The target is the TnpV protein from Clostridium.

Target sequence: MKQHQNWNYIEKDGILYPEIQISNEEKYDKMLLGKYGQAAFAYMKEYHPVRFNILVGTGELMKVVHQVDERAYQMVERLTEEMLEKDPIEDPYDFMESYRKRLQMRMVAEEIVLKEIVYQVH

Starting minibinder: GPSPFVEEMIEDINRVLAENPDDEEAIEFLKPVMKEAASFEDEDEYIIIKDMIRDVAKKKRRR

Backbone model:
């Protein structure tokens, strides 16, 4: 049986929005290293070991890879938004087509971000 | 293509919207679908589903 919770809600314009549960989960997720930071860590360790070991020795490695992680996620979202502005979803109720289009945009954005941000010397 | 998990979630969204033509009731029944989507192993699938639901909710509220 799944856990049932009555979420705390804020009322705005007659609409109830969940307040606390989303905020708490996003806070903890921000403290974790996401896939782009993990990829940057692995890339530097394998292909730039001198720079990697300098960052280890100075104690700056985790700060650097978290900064890369945050920049990468932000850029994926921004590029996806720009692509949607140029090529909007025609029918938002056609969920399969909307999903395919959004997925393709995110895959293109991710490819750019991996090349331009993640797979670099940091 | 979309995973079977995503296809099942889209079927659930369509079912909720078909069963609840009133805008306010439909939005209330989509909240559990959003909660289930948070258990996705693929973060991109979750983000896309979330964004699609938010677009529909915005359209229903605007009349």
């Amino acid at each position: 049986m799944k856990q049932h919770q009555n979420w705390n809600y804020i009322e705005k314009d007659g609409i109830l929005y969940p307040e606390i549960q989303i905020s708490n989960e996003e806070k903890y997720d921000k403290m974790l290293l996401g896939k782009y930071g993990q990829a940057a860590f692995a890339y530097m360790k394998e292909y730039h070991p001198v720079r990697f070991n300098i960052l280890v020795g100075t104690g700056e490695l985790m700060k650097v890879v978290h900064q890369v992680d945050e920049r990468a996620y932000q850029m994926v979202e921004r590029l996806t938004e720009e692509m949607l502005e140029k090529d909007p979803i025609e029918d938002p109720y056609d969920f399969m087509e909307s999903y395919r289009k959004r997925l393709q945009m995110r895959m293109v954005a991710e490819e750019i971000v991996l090349k331009e941000i993640v797979y670099q010397v940091h | 293509g979309p995973s079977p998990f995503v296809e099942e979630m889209i079927e659930d969204i369509n079912r909720v919207l078909a069963e609840n033509p009133d805008d306010e009731e439909a939005i209330e029944f989509l909240k559990p679908v959003m909660k289930e989507a948070a258990s996705f192993e693929d973060e991109d699938e979750y983000i896309i589903i979330k964004d699609m639901i938010r677009d529909v909710a915005k359209k229903k509220r605007r009349r």

Nothing here is measured in a lab: the structures and the effect of each swap are computed predictions.

## Variant 1: position 52

Methionine 52 to phenylalanine is predicted to be strongly affinity-reducing against the baseline, the best design so far and here the starting binder. Met52, on the binder's third helix, lies against the target's Phe95, Ser98, Tyr99 and Arg102. With phenylalanine there, the binder cannot be placed reliably. A rigid ring probably cannot follow a surface that flexible methionine can, and the swap is dropped.

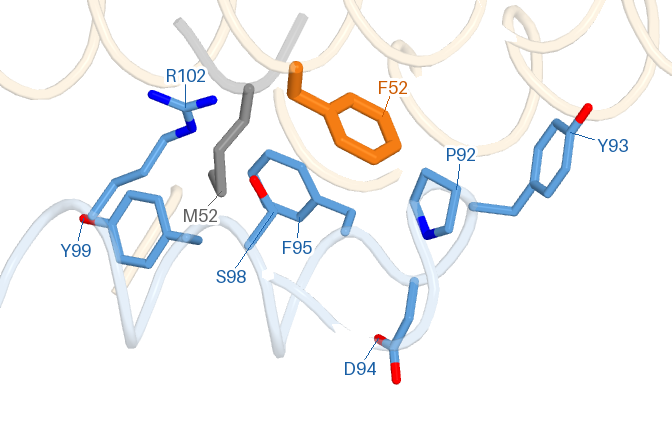
Methionine 52 (gray) to phenylalanine (orange), with target residues in blue, including Phe95, Ser98, Tyr99 and Arg102. Here and below, any dashes link polar atoms that lie close in one sampled model; the discussion ignores those that don't recur across predictions.

## Variant 2: position 61

For arginine 61 to glutamine, affinity is estimated to be close to the baseline's. Neither side chain holds a lasting contact with the target from this loop at the binder's end, which likely explains why the charge matters little. Arg61 stays.

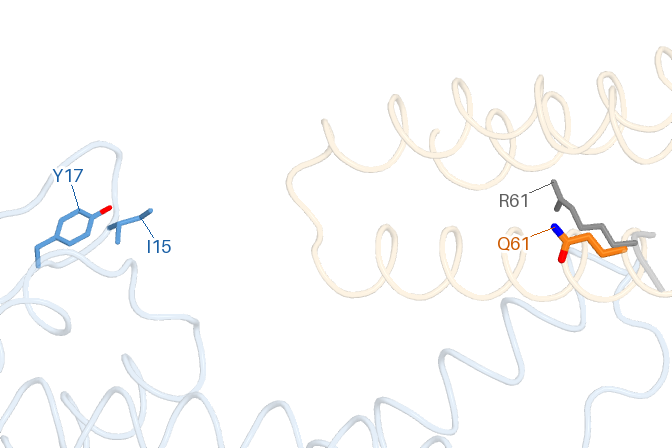
Arginine 61 to glutamine, with the target's Ile15 and Tyr17.

## Variant 3: position 14

Swapping asparagine 14 to methionine sharply reduces predicted affinity. Asn14, on the binder's first helix, touches the target's Phe95, whereas methionine finds no stable partner despite being more hydrophobic. The binder's Pro2 also leaves target Met96, and its Glu43 loses a salt bridge to target Lys35. The longer chain may fit poorly beside the ring, and the baseline stands.

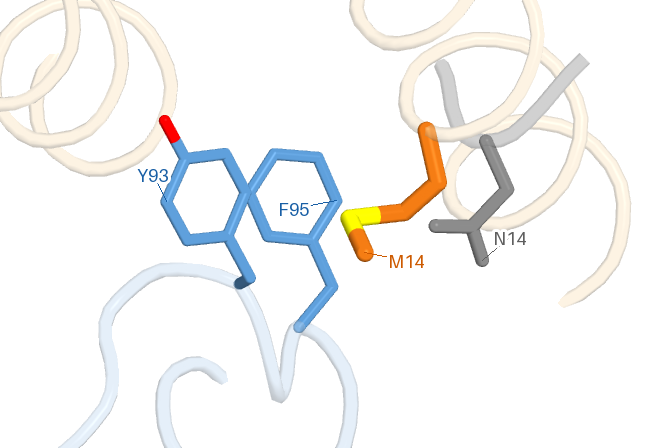
Asparagine 14 to methionine, with the target's Tyr93 and Phe95.

## Variant 4: position 49

Taken alone, isoleucine 49 to glutamine is predicted to bind far less tightly than the baseline. Ile49, on the binder's third helix, rests against the target's Tyr99, and the variant yields no dependable bound arrangement. A polar amide is plausibly a poor replacement for hydrocarbon against this ring. Ile49 is retained.

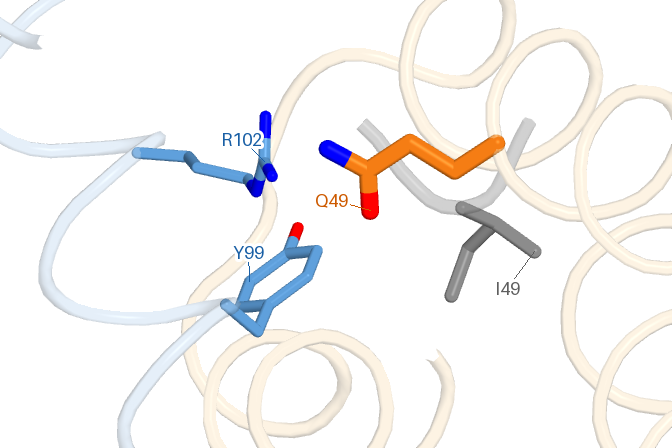
Isoleucine 49 to glutamine, overlaid on the baseline's pose, with the target's Tyr99 and Arg102.

## Variant 5: position 45

Glutamate 45 to tyrosine gives a large predicted loss of affinity. The binder's Glu45, on the third helix, only grazes target Tyr99, yet with tyrosine the binder's placement becomes uncertain. So faint a contact does not explain the loss, although crowding by the new ring is possible. The swap is set aside.

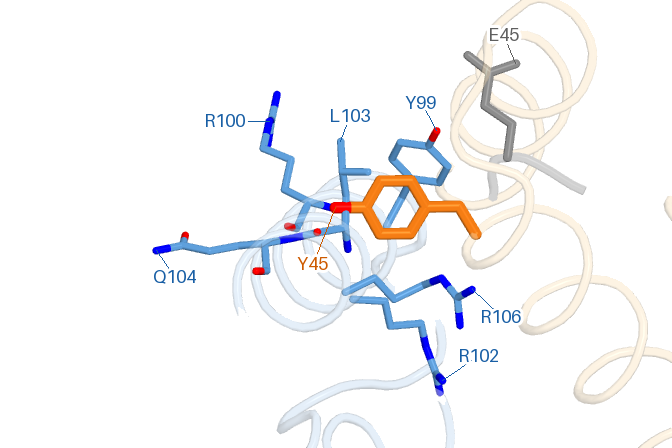
Glutamate 45 to tyrosine, overlaid on the baseline's pose, with target residues including Tyr99, Arg102 and Leu103.

## Variant 6: position 14

With asparagine 14 to alanine, binding is expected to fall far below the baseline. Alanine loses the contact with target Phe95 and the binder moves: its Pro2 and Val6 leave target Tyr99, its Glu45 hydrogen-bonds to that tyrosine, and its Glu25 meets target Tyr93. Since both a longer and a shorter nonpolar residue lose Phe95, asparagine's particular size or polarity seems to matter. Asn14 stays.

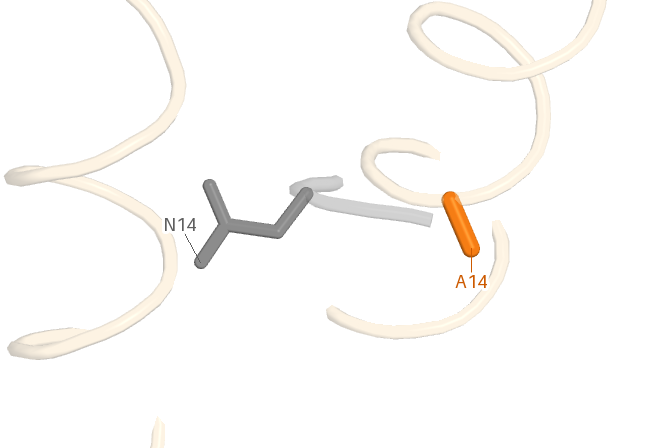
Asparagine 14 to alanine, with the baseline overlaid on the new pose and no target residue near enough to draw.

## Variant 7: position 51

Aspartate 51 to arginine is predicted to be affinity-reducing. Asp51, on the binder's third helix, just brushes target Arg102. Arginine lies along that residue and forms a salt bridge with target Glu77, but the binder shifts, parting its Met52 from target Arg102, its Glu43 from target Lys35 and its Pro2 from target Met96. The new charge pair apparently does not repay those losses, so the baseline is unchanged.

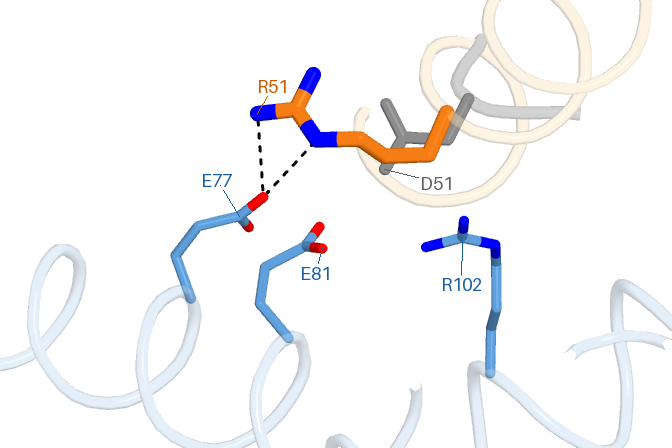
Aspartate 51 to arginine, with the target's Glu77, Glu81 and Arg102.

## Variant 8: position 6

For valine 6 to methionine, affinity is estimated to be much lower than the baseline's. Val6, on the binder's first helix, sits against target Tyr99, and methionine leaves no trustworthy model of the complex. Both are hydrophobic, which suggests that valine's compact shape is important here. The swap is discarded.

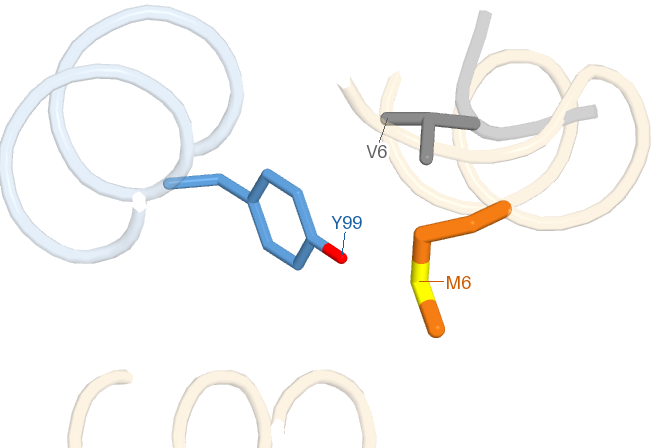
Valine 6 to methionine, with the target's Tyr99.

## Variant 9: position 48

Swapping isoleucine 48 to tyrosine greatly reduces predicted affinity. From the binder's third helix, Ile48 nestles among the target's Tyr99, Arg102, Leu103 and Arg106, where the arginine stems can offer nonpolar surface. The variant has no convincing docked position, probably because the ring is too large for that niche. Ile48 remains.

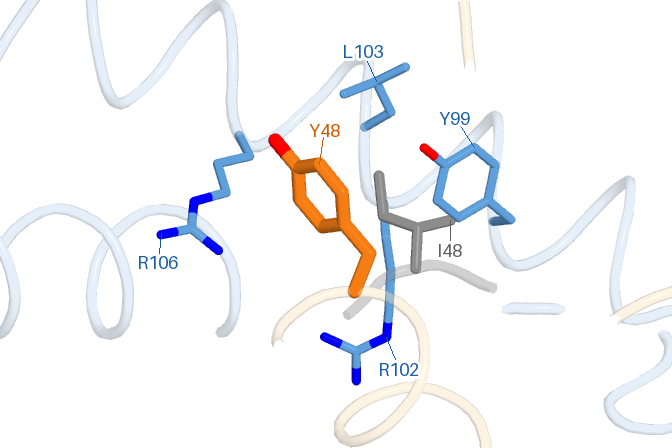
Isoleucine 48 to tyrosine, with the target's Tyr99, Arg102, Leu103 and Arg106.

## Variant 10: position 52

On its own, methionine 52 to tryptophan is expected to bind much less tightly than the baseline. Tryptophan keeps the target's Phe95 and Ser98 and hydrogen-bonds to the backbone of its Pro92, but gives up Tyr99 and Arg102. The binder repositions, and its Val6, Ile13 and Asn14 lose their contacts with the target's rings. As with phenylalanine, aromatic bulk seems to prevent the original fit, and Met52 stays.

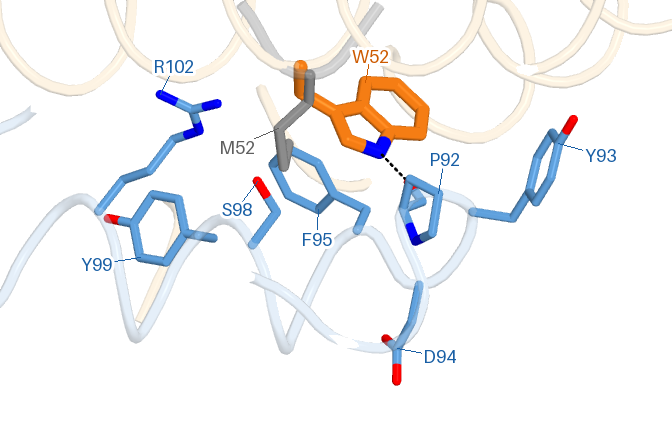
Methionine 52 to tryptophan, with target residues including Pro92, Phe95, Ser98 and Tyr99.

## Variant 11: position 51

Aspartate 51 to glutamate leaves predicted affinity about level. Where aspartate skims target Arg102, the longer acid approaches the like charge of target Glu77, with no evident net cost. Set beside the arginine variant, this suggests that the position tolerates a small extension better than a long, positive side chain. The baseline keeps Asp51.

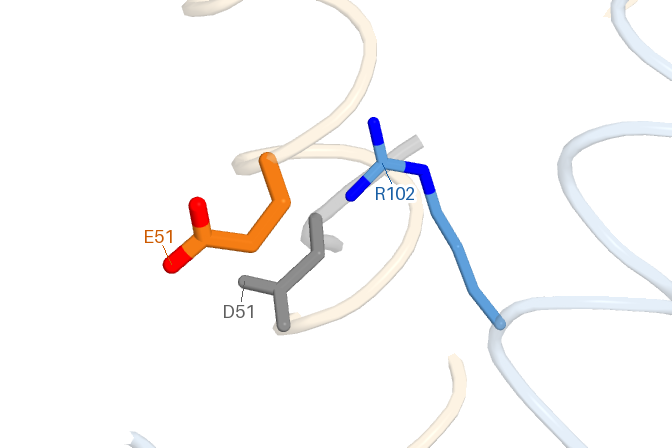
Aspartate 51 to glutamate, with the target's Arg102.

## Variant 12: position 59

With lysine 59 to leucine, binding is expected to increase over the baseline. Both side chains reach the target's Pro92 from the loop after the binder's third helix, so no new partner accounts for the gain. Leucine may simply suit the nonpolar proline ring better, with less flexibility and no charge to keep hydrated. This variant becomes the baseline.

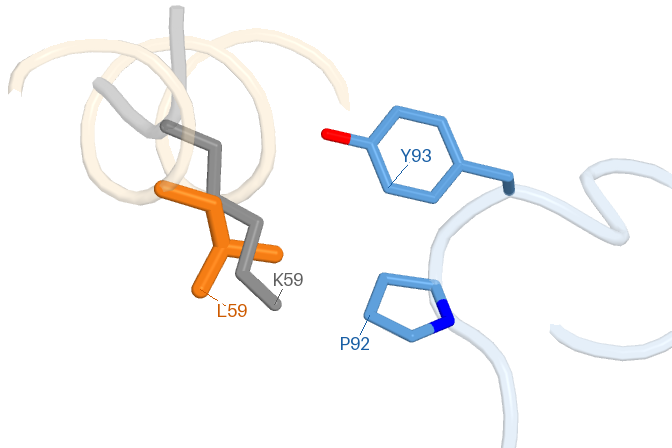
Lysine 59 to leucine, with the target's Pro92 and Tyr93.

## Variant 13: position 6

Valine 6 to glutamate, made on the Leu59 baseline, is predicted to be severely affinity-reducing. Valine touches target Tyr99, while the glutamate variant cannot be positioned with any certainty. Burying a charge would be costly, but neutral methionine also fares badly, so the shared problem may be the loss of a short, branched side chain. Val6 is kept.

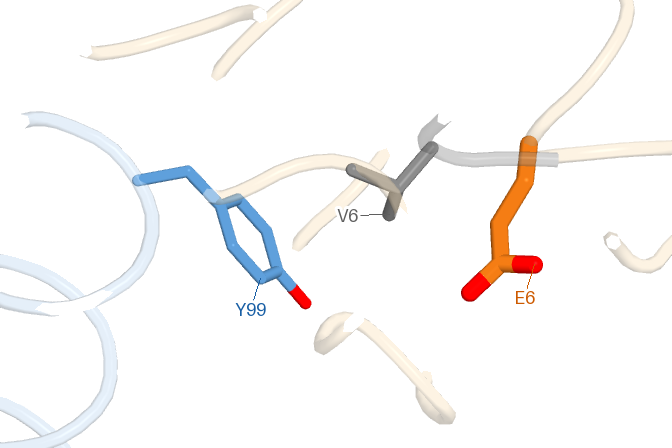
Valine 6 to glutamate, overlaid on the baseline's pose, with the target's Tyr99.

## Variant 14: position 56

For valine 56 to tyrosine, affinity is estimated to be lower than the baseline's. Val56, on the binder's third helix, meets the target's Pro92, Tyr93 and Phe95, and tyrosine holds only the last two. The binder's Glu7 and Ile49 pick up target Met96 and Tyr99 respectively, but its Asn14 comes off Phe95. The bigger ring may disturb the fit around Phe95, and the swap is not carried forward.

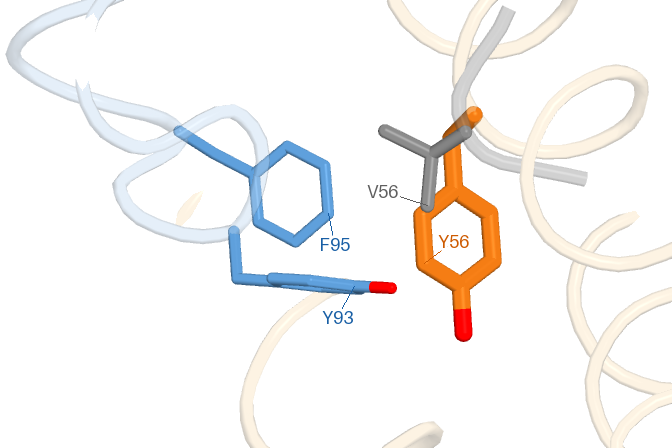
Valine 56 to tyrosine, with the baseline overlaid on the new pose beside the target's Tyr93 and Phe95.

## Variant 15: position 10

Swapping isoleucine 10 to threonine steeply reduces modelled affinity. Ile10, on the binder's first helix, covers the target's Phe95 and Met96. Threonine holds neither, the binder moves, and its Pro2 also loses Met96. Threonine retains the branching but is smaller and polar, so it likely offers this patch too little hydrocarbon. Ile10 stays.

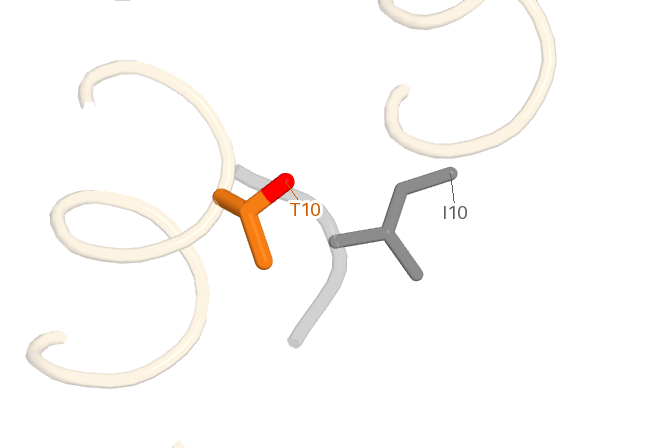
Isoleucine 10 to threonine, with the baseline overlaid on the new pose and no target residue near enough to draw.

## Variant 16: position 44

By itself, aspartate 44 to methionine is predicted to bind less tightly than the baseline. Asp44, on the binder's third helix, forms salt bridges with the target's Lys35 and Arg106, although target Glu110 is close. Methionine trades these for packing against Leu103 and Arg106 of the target, while the binder's Asp51 takes up a bridge to Arg106. The original charge pairs appear to be worth more, even with an acid nearby, and Asp44 remains.

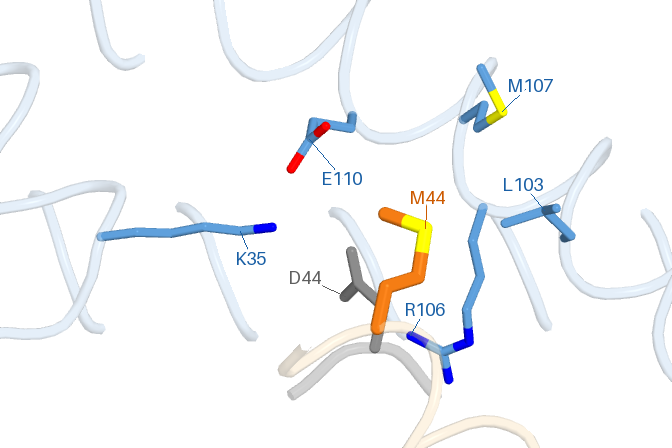
Aspartate 44 to methionine, with target residues including Lys35, Leu103, Arg106 and Glu110.

## Variant 17: position 10

Isoleucine 10 to glutamine brings a large predicted loss of affinity. Glutamine keeps neither Phe95 nor Met96 of the target, and the binder settles differently. It gains some contacts, including a salt bridge from its Asp51 to target Arg102, but its Val6 and Leu17 leave target Tyr99 and Phe95 respectively. A polar group again seems unable to replace isoleucine's close fit, and the baseline holds.

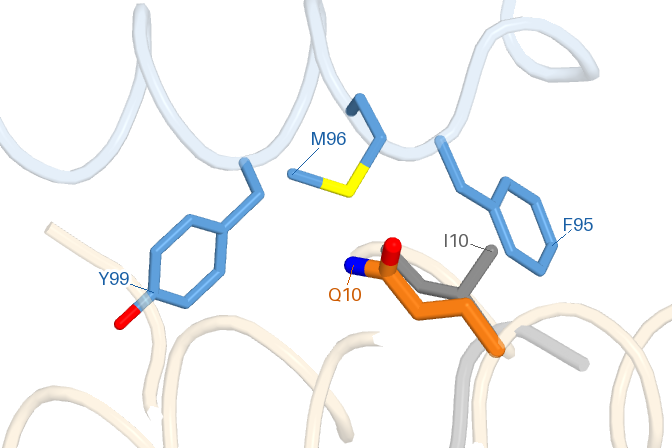
Isoleucine 10 to glutamine, with the baseline overlaid on the new pose beside the target's Phe95, Met96 and Tyr99.

## Variant 18: position 13

With isoleucine 13 to methionine, binding is expected to rise above the baseline. Either residue touches target Phe95 from the binder's first helix. Nearby, target Tyr93 gains contact with the binder's Glu24 and Leu59 and loses it with Val56. Flexible methionine may let the binder settle more closely around these two rings. The swap joins Leu59 in the new baseline.

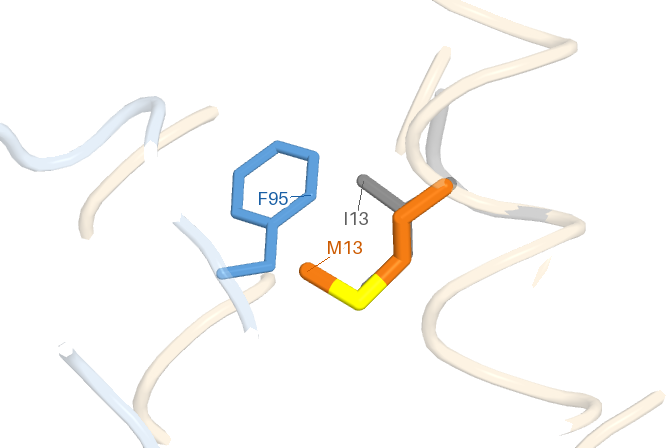
Isoleucine 13 to methionine, with the target's Phe95.

## Variant 19: position 10

Isoleucine 10 to leucine is predicted to be strongly affinity-reducing. Leucine keeps the target's Phe95 and Met96 and adds Tyr99, which the binder's Ile49 also picks up. However, Glu24 on the binder's second helix loses both its hydrogen bond and its packing with target Tyr93. Together with threonine and glutamine, this suggests that position 10 needs isoleucine's shape as well as its hydrophobicity. The swap is dropped.

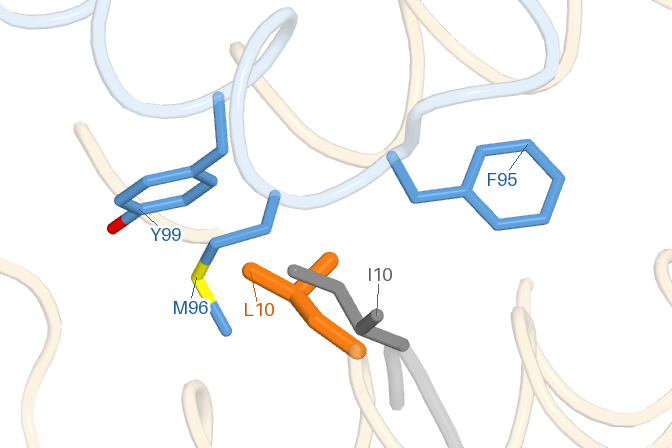
Isoleucine 10 to leucine, with the target's Phe95, Met96 and Tyr99.

## What the target asks of a binder

The best design carries lysine 59 to leucine and isoleucine 13 to methionine. It is predicted to bind far better than the starting binder, and its interface is modelled with confidence.

Final sequence: GPSPFVEEMIEDMNRVLAENPDDEEAIEFLKPVMKEAASFEDEDEYIIIKDMIRDVAKLKRRR

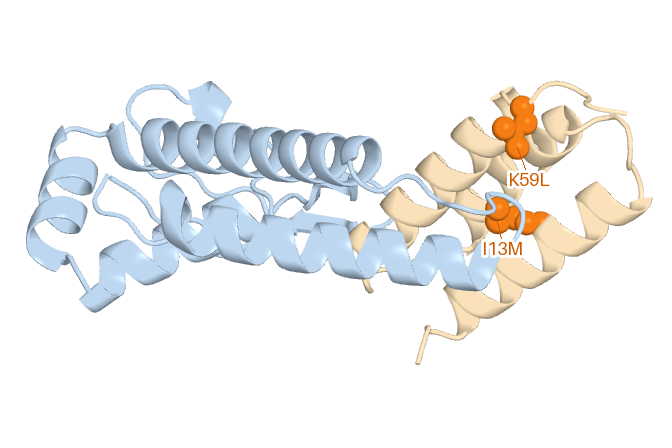
The whole final complex, with the target in pale blue, the binder in pale orange and the side chains changed from the start as orange spheres.

The predictions favor a closely fitted, mostly aliphatic surface around the target's Phe95, Met96 and Tyr99. On the binder's first helix, that means compact Val6, isoleucine specifically at 10, flexible Met13 and the small amide of Asn14. On the third helix, it means branched Ile48, Ile49 and Val56 alongside pliable Met52, although Ile49 touches the target in only some of the models. At the target's Pro92 and Tyr93 loop, leucine is favored over lysine at binder position 59. The binder's Glu24 hydrogen-bonds to Tyr93, but no swap tests it directly.

Beside this patch, the predictions favor an acid at binder position 44, facing the target's Lys35 and Arg106. The binder's Glu43 and Asp55 also pair with target Lys35 and Arg102 respectively, though neither is varied. Binder position 51 accepts either acid but fares worse with arginine, and position 61 tolerates glutamine.

The swaps to avoid, on these predictions, are aromatic rings at binder positions 45, 48, 52 and 56, polar residues at 6, 10 and 49, and even nonpolar replacements of a different shape at 6 and 10. A new salt bridge or hydrogen bond is a poor trade when it comes with a shift that breaks the packing around the target's Phe95 to Arg102 stretch.